# Mutating a minibinder against Immunity protein 30

The target was Immunity protein 30 from Thermoanaerobacter.

Target sequence: MRTSLEYLFGWGYRDIEKLEELLEAAEKFNIYPDEILEDIKEIENDPTDINSWIYSTMSLLFYKIMDEVEKEIYDKNIIKKVEKIREEFSPYVNAMDSWFNNFLDEIDLQKDKNEIIEEVIKAIEKM

Starting binder sequence: MRLTPEEVANIRTRLERVKAAAQRARDRLPAAKGDEEERRKLESLVFLYDEIAEVYADMLEHLA

Co-folded model of the target and the binder:
């Protein structure tokens, strides 16, 4: 017997655990499940697949975080690095290889919003 | 297939966290009366956290 969510995702405990942690970070950036579902639908992904939720949540987080980072930087060398990161970002093609996805796996997303932004800025400076 | 005792303990903890998150969103709904956008956001939080809680509860019932 399956619950609606278990049937919807078709995945085990670890994938749900990852989604839960991403949703907590997303809320800090004013990203809510109704917006995530709309993104899944807009890109014609399967809303019953947990990977669709993970990828759309990561994508929305990327754009919101990078928007906030750009507000904090004035150094032209860092701005060029941000532009390169945006050009290379693709949560739906080679997402595991993008700089941003690899960085998100290494930071503590339970930190406060401003701490997350600062960690991203520091990581970009070291590129 | 069965969950290990460590997995059961972790899932119970996460179940309580997710139920609390859903409840916090539910508790904010009265104050958002008249704000359609805020209510939609809060309702979507309640919906998804309730669904996640249901999955955790189902795992404990059938796999523990």

All structures and binding outcomes here were predicted by computer, and none was measured.

## Candidate 1: I11M+R14K+R40Y

With I11M+R14K+R40Y, affinity for the target was expected to stay about the same. In the binder's first helix, Met11 rested against target Tyr13 as Ile11 had. Lys14 still lay against target Glu17 but lacked the salt bridges that Arg14 had made to Glu17, Glu20 and Glu21. In the second helix, Tyr40 packed against target Asp34, with which Arg40 had formed a salt bridge.

Elsewhere, binder Ser44 lost its contacts with Asp34, while binder Lys41 gained salt bridges to target Asp34 and Glu35, and binder Arg28 gained a hydrogen bond to target Tyr32. The gains may have offset the losses. The starting design remained the current lead.

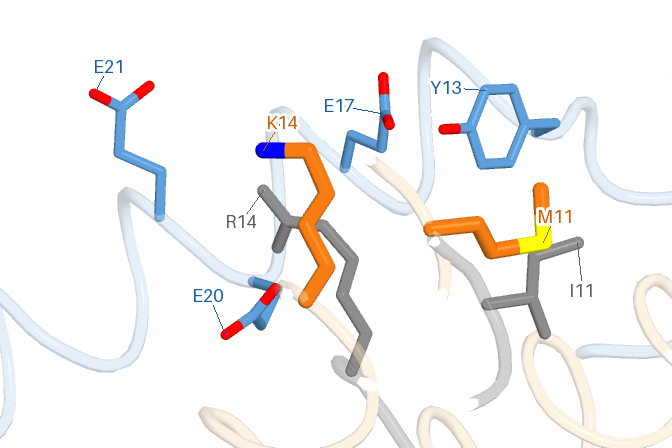
R14K and I11M, with old side chains in gray, new ones in orange, and target Tyr13, Glu17, Glu20 and Glu21 in blue. These views use one predicted model apiece and draw its polar contacts as dashes; the text goes by what most predictions agree on, which may be fewer bonds.

## Candidate 2: E54D+Y56E

Introduced into the current lead, E54D+Y56E was a large setback for predicted binding. Both sites lay in the second helix, where Glu54 had made no lasting target contact and Tyr56 had packed against target Ile16 and hydrogen-bonded to Glu20. The candidate could not be placed reliably on the target, so its contacts were unknown. Glutamate at 56 would remove the ring and bring a negative charge near Glu20, a plausible cause, although E54D could also have contributed.

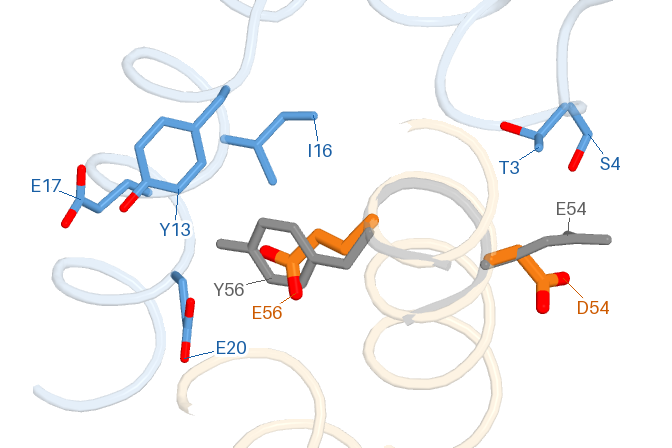
Y56E and E54D laid onto the current lead's pose, with target residues including Ile16, Glu17 and Glu20.

## Candidate 3: R17Q+L48E

R17Q+L48E appeared highly detrimental to modelled binding. Arg17, in the first helix, had formed a salt bridge with target Glu24, and Leu48, in the second, had nestled against target Leu23, Pro33 and Trp53. No dependable complex emerged. Neutral glutamine cannot form a salt bridge, and glutamate is costly to bury among nonpolar groups because it must shed water, so either mutation could have done harm.

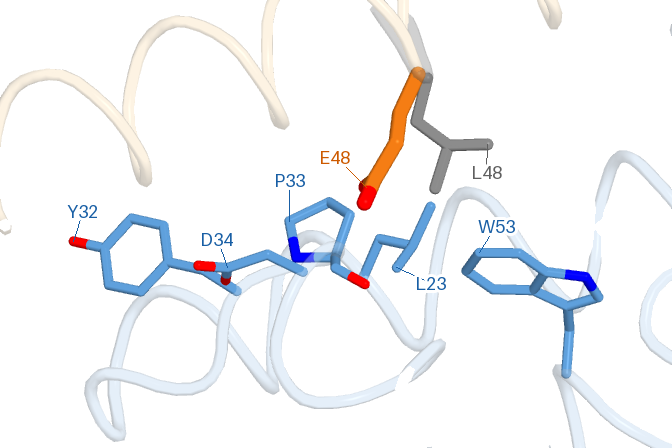
L48E superimposed on the current lead's pose, near target Leu23, Pro33 and Trp53.

## Candidate 4: F47L

In the F47L variant, the predicted interaction with the target was strengthened. Neither phenylalanine nor leucine at this second-helix position made steady contact with the target, so the contacts did not explain the gain. An effect on the binder's own fold was conceivable, since leucine suits helices well. This candidate became the current lead.

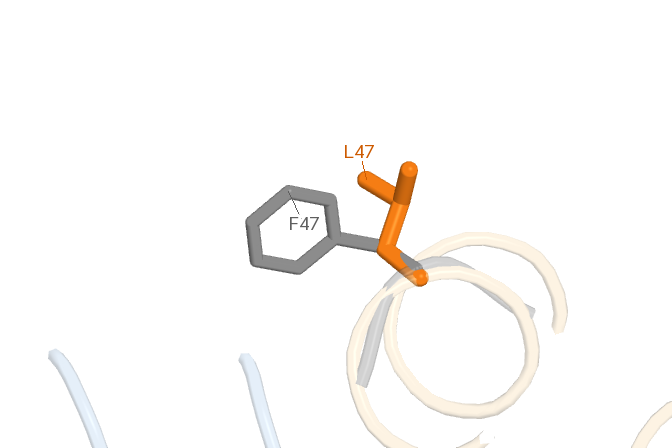
F47L, with no target residue near enough to be shown.

## Candidate 5: R14K+E54M+M59I

With R14K+E54M+M59I added to the F47L lead, affinity was expected to fall steeply. Binder Arg14 had paired with target Glu17, Glu20 and Glu21. In the second helix, Met59 had leaned on target Tyr13, and Glu54 had lacked a steady partner. The new complex was too uncertain to interpret. R14K had been tolerated in candidate 1, though in different company, which cast some suspicion on the other mutations. Isoleucine, branched near the backbone, may have been a poor substitute for the long, flexible methionine.

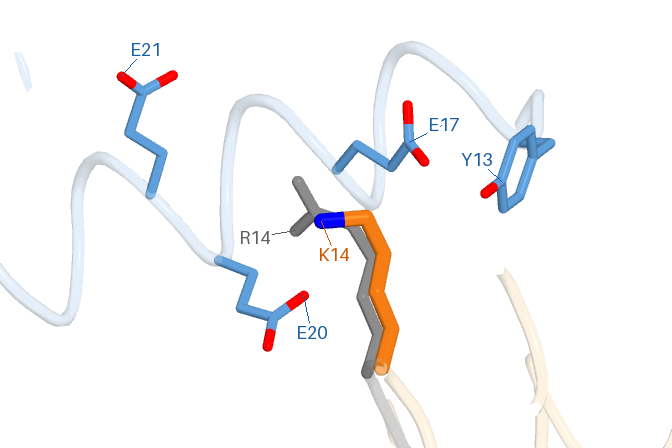
R14K with target Tyr13, Glu17, Glu20 and Glu21.

## Candidate 6: R17Q+Y56F

Made in the current lead, R17Q+Y56F was a severe setback for computed binding. Binder Arg17 had formed salt bridges to target Glu20 and Glu24, while binder Tyr56 had touched target Ile16 and hydrogen-bonded to Glu20. The candidate had no convincing bound arrangement. Glutamine lacks arginine's charge and phenylalanine lacks tyrosine's hydroxyl, so both mutations removed polar partners of Glu20. That shared loss may have mattered, but their effects could not be separated.

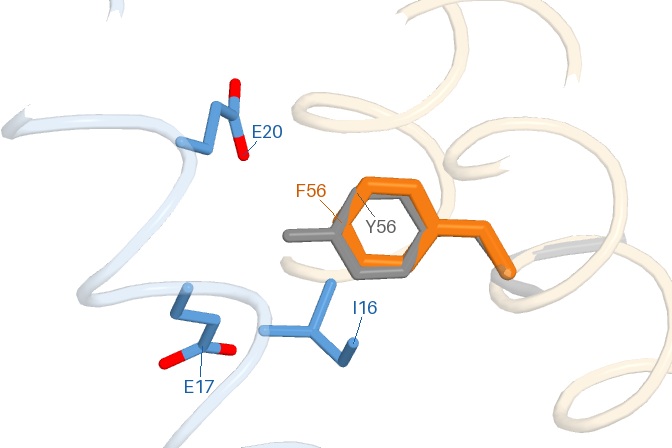
Y56F overlaid on the current lead's pose, beside target Ile16, Glu17 and Glu20.

## Candidate 7: R14F+E51Q

R14F+E51Q appeared very damaging to predicted binding. Binder Arg14 had faced the acidic cluster of target Glu17, Glu20 and Glu21, whereas Glu51, in the second helix, had held no steady contact in this lead. The candidate's position on the target was unresolved. A phenyl ring offers carboxylates no compensating charge, which made R14F a reasonable suspect without clearing E51Q.

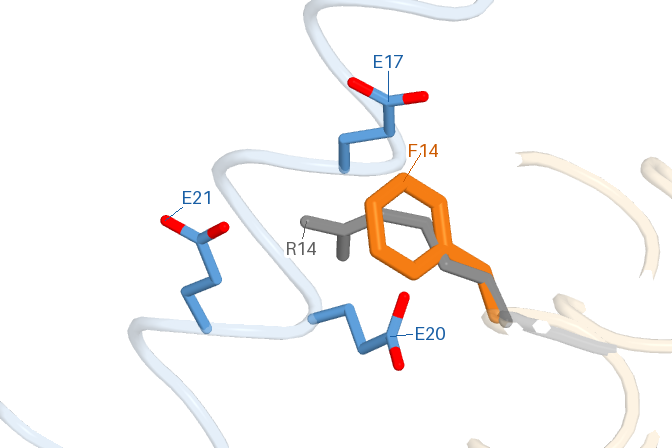
R14F placed on the current lead's pose, with target Glu17, Glu20 and Glu21.

## Candidate 8: N10F+L48I

In the N10F+L48I variant, the modelled interaction grew stronger. In the first helix, Asn10 had hydrogen-bonded to target Glu17, and Phe10 instead packed against both Tyr13 and Glu17. Binder Ile48 kept leucine's contacts with target Leu23, Pro33 and Trp53, preserving the nonpolar match.

Binder Ile52 and Tyr56 also gained packing against target Glu20, while binder Arg14 lost its contacts with Glu17 and Glu21. Broader packing may have outweighed the lost polar bonds, though neither mutation was tested alone. Both joined F47L in the current lead.

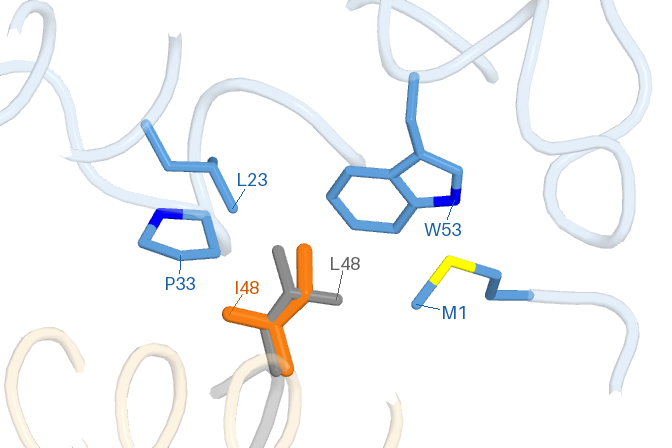
L48I among target Met1, Leu23, Pro33 and Trp53.

## Candidate 9: E51F

With E51F, affinity was predicted to decrease sharply. Binder Glu51 had only grazed target Met1, Arg2 and Thr3. Phe51 found no steady partner, and binder Tyr56 lost its packing against target Glu20. A large nonpolar ring offers little unless it has a surface to cover, but these modest contact changes did not fully explain so large a decline.

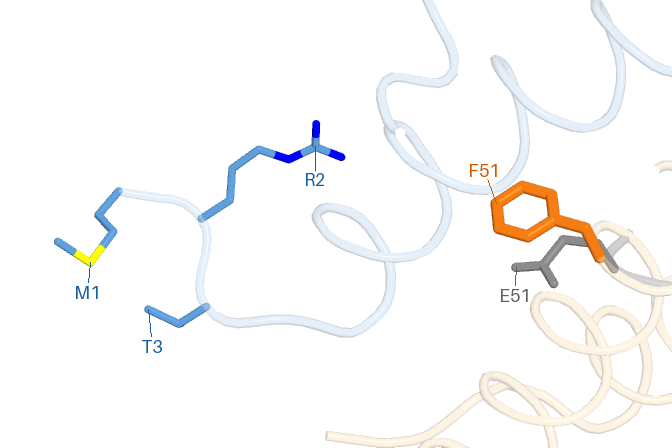
E51F with target Met1, Arg2 and Thr3.

## Candidate 10: R40F+D58E+L63Q

Introduced into the second helix, R40F+D58E+L63Q was a setback for predicted binding. Binder Phe40 kept arginine's packing against target Asp34 but lost the salt bridge. Binder Glu58 brushed target Phe9, where Asp58 had made no steady contact, and binder Gln63 gave up leucine's faint contact with target Leu8. The missing charge pair was the clearest change, although candidate 1 had lost it without an overall penalty.

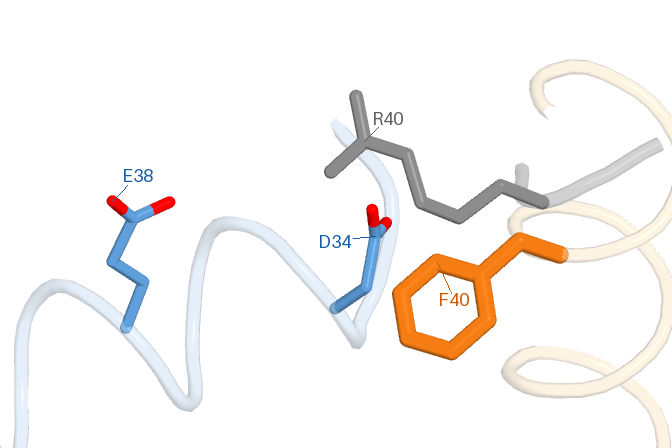
R40F beside the target's Asp34 and Glu38.

## Candidate 11: E7Q+I11V+L45K

E7Q+I11V+L45K appeared strongly detrimental to computed binding. In the first helix, Glu7 and Ile11 had both packed against target Tyr13, with Glu7 adding a hydrogen bond. Gln7 scarcely reached that ring, and the shorter Val11 made no steady contact. In the second helix, Leu45 had rested on target Tyr32 and Pro33, whereas Lys45 packed against target Glu27 and formed a salt bridge with it.

The binder shifted, and its Ile52 and Tyr56 no longer packed against target Glu20. The new salt bridge apparently could not make up for such widespread losses.

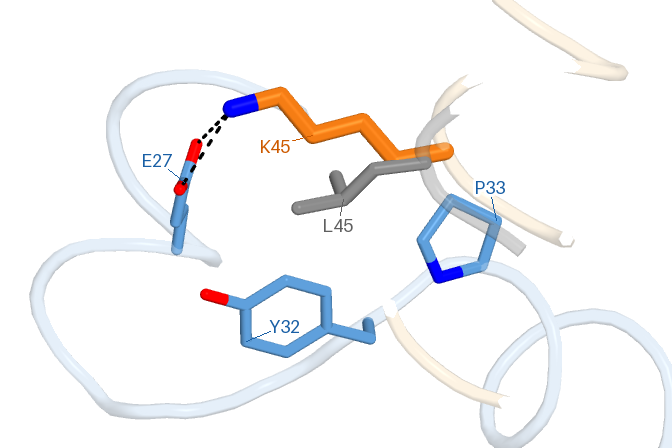
L45K with target Glu27, Tyr32 and Pro33.

## Candidate 12: I48E+Y56L+M59V

In the I48E+Y56L+M59V variant, the predicted interaction was greatly weakened. Binder Ile48 had covered target Leu23, Pro33 and Trp53, binder Tyr56 had engaged target Ile16 and Glu20, and binder Met59 had lain over target Gly12 and Tyr13. No trustworthy complex was obtained. As in candidate 3, glutamate at 48 probably suited the nonpolar patch poorly, but the missing hydroxyl at 56 and shorter side chain at 59 could have shared the blame.

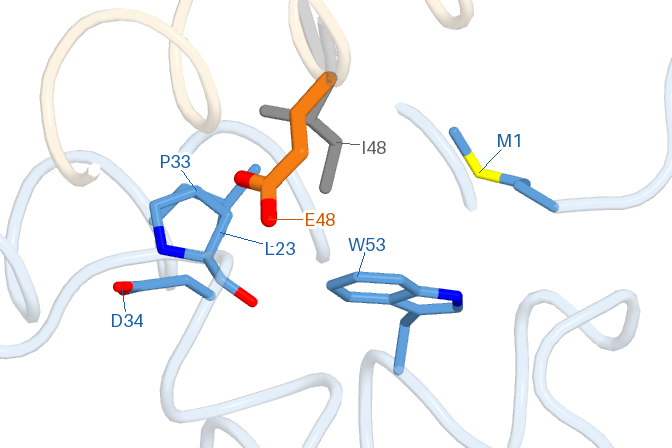
I48E laid onto the current lead's pose, with target residues including Leu23, Pro33 and Trp53.

## Candidate 13: Y49E

With Y49E, affinity was expected to drop a long way. Tyr49, in the second helix, had made only glancing contact with target Leu23 and Glu24, yet its replacement left the binder without a well-defined placement. Glutamate may have been repelled by Glu24, or the ring may have supported the binder's own structure. Light contact was therefore no guarantee that a position could be changed freely.

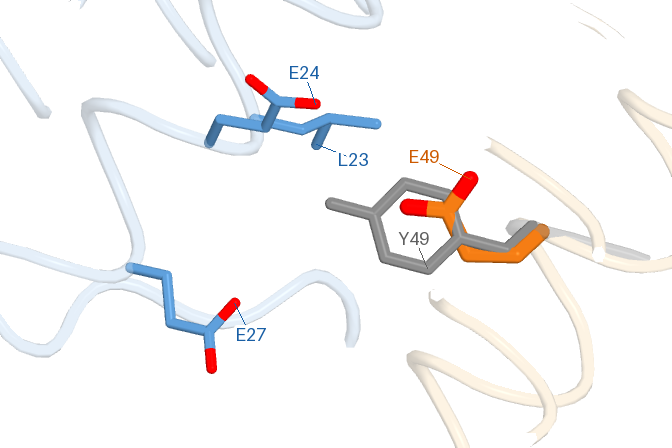
Y49E superimposed on the current lead's pose, near target Leu23, Glu24 and Glu27.

## Candidate 14: L45F+Y49V+L63W

Built into the current lead, L45F+Y49V+L63W was a major setback for modelled binding. Binder Leu45 had packed against target Tyr32 and Pro33, binder Tyr49 had skimmed target Leu23 and Glu24, and binder Leu63 had just reached target Leu8. The new contacts could not be assigned with confidence. Extra bulk at 45 or 63 may have fitted badly, and the result was also consistent with a need for tyrosine at 49.

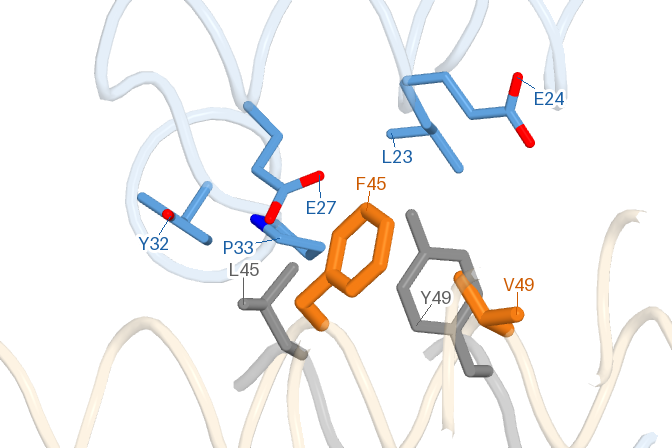
L45F and Y49V with target Leu23, Glu24, Glu27, Tyr32 and Pro33.

## Candidate 15: E51Y

E51Y appeared detrimental to predicted binding. Binder Tyr51 packed against target Trp11, replacing glutamate's marginal contacts with target Met1, Arg2 and Thr3. Finding an aromatic partner may have been why the decline was smaller than with E51F alone, but the contacts did not explain why the candidate trailed the current lead.

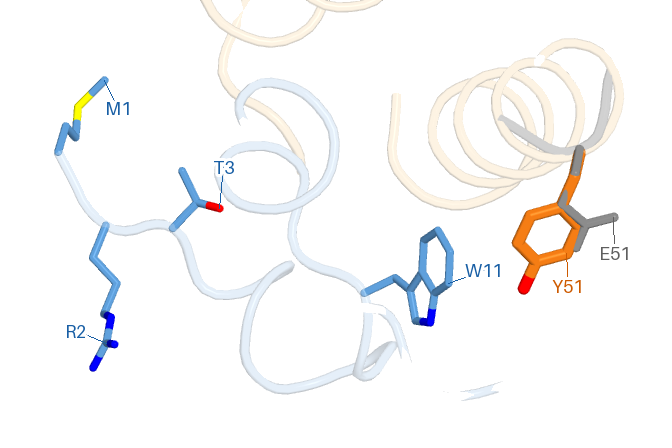
E51Y with target Met1, Arg2, Thr3 and Trp11.

## Candidate 16: P30A+E38L+E51F

In the P30A+E38L+E51F variant, the computed interaction was strengthened. Binder positions 30, in the first helix, and 38, in the second, had no steady target contact before or after mutation. Phe51 now packed against target Phe9 and Trp11, well-matched aromatic partners, where Glu51 had merely grazed the target's N-terminus. Binder Arg28 gained a hydrogen bond to target Tyr32 and binder Lys41 a salt bridge to target Glu35, while binder Arg40 lost its hold on target Asp34.

Because E51F alone had fared far worse in the same lead, the difference lay with P30A, E38L or both. Proline disrupts helices, so its replacement may have adjusted the scaffold and helped the ring settle, but that remained an inference. All three mutations were kept.

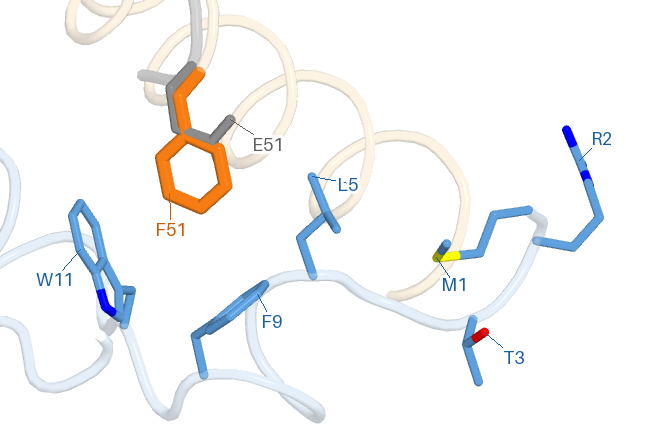
E51F with target residues including Leu5, Phe9 and Trp11.

## The final design

Candidate 16 was the best design overall. It carried N10F+P30A+E38L+F47L+L48I+E51F, had a confidently modelled interface, and was predicted to bind far better than the starting binder.

Final binder sequence: MRLTPEEVAFIRTRLERVKAAAQRARDRLAAAKGDEELRRKLESLVLIYDFIAEVYADMLEHLA

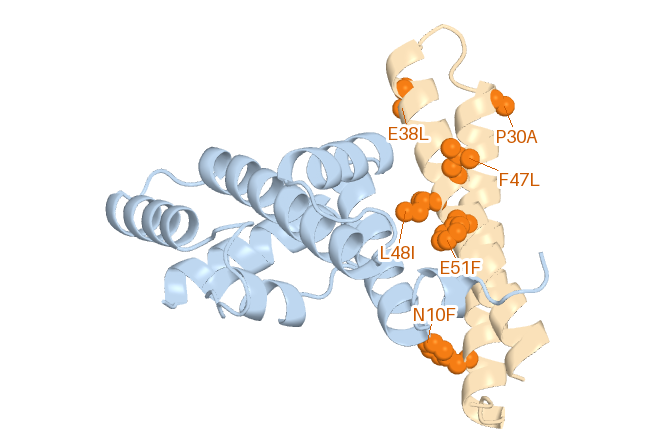
The final complex, with the target in pale blue, the binder in pale orange and side chains that differ from the start as orange spheres.

## What this target wants from a binder

The predictions favored nonpolar packing along the binder's second helix: Leu45 on target Tyr32 and Pro33, isoleucine or leucine at 48 on target Leu23, Pro33 and Trp53, Ile52 and Val55 on target Ile16, and Met59 on target Gly12 and Tyr13. Binder Tyr56 supplied both a ring for Ile16 and a hydroxyl for target Glu20. From the first helix, Glu7, Phe10 and Ile11 gathered around target Tyr13.

Around this core, the favored designs met acidic target residues with positive side chains, pairing binder Arg14 with Glu20, Arg17 with Glu24, Arg28 with Glu27, and Lys41 with Asp34 and Glu35. Binder Leu47 helped without steady contact, and Phe51 was favored only in the company of Ala30 and Leu38.

The predictions argued against glutamate at binder position 49 and against phenylalanine or tyrosine introduced alone at 51. On the less direct evidence of combined mutations, they also disfavored glutamate at 48, lysine at 45, glutamine at 17 and each tested replacement of Tyr56.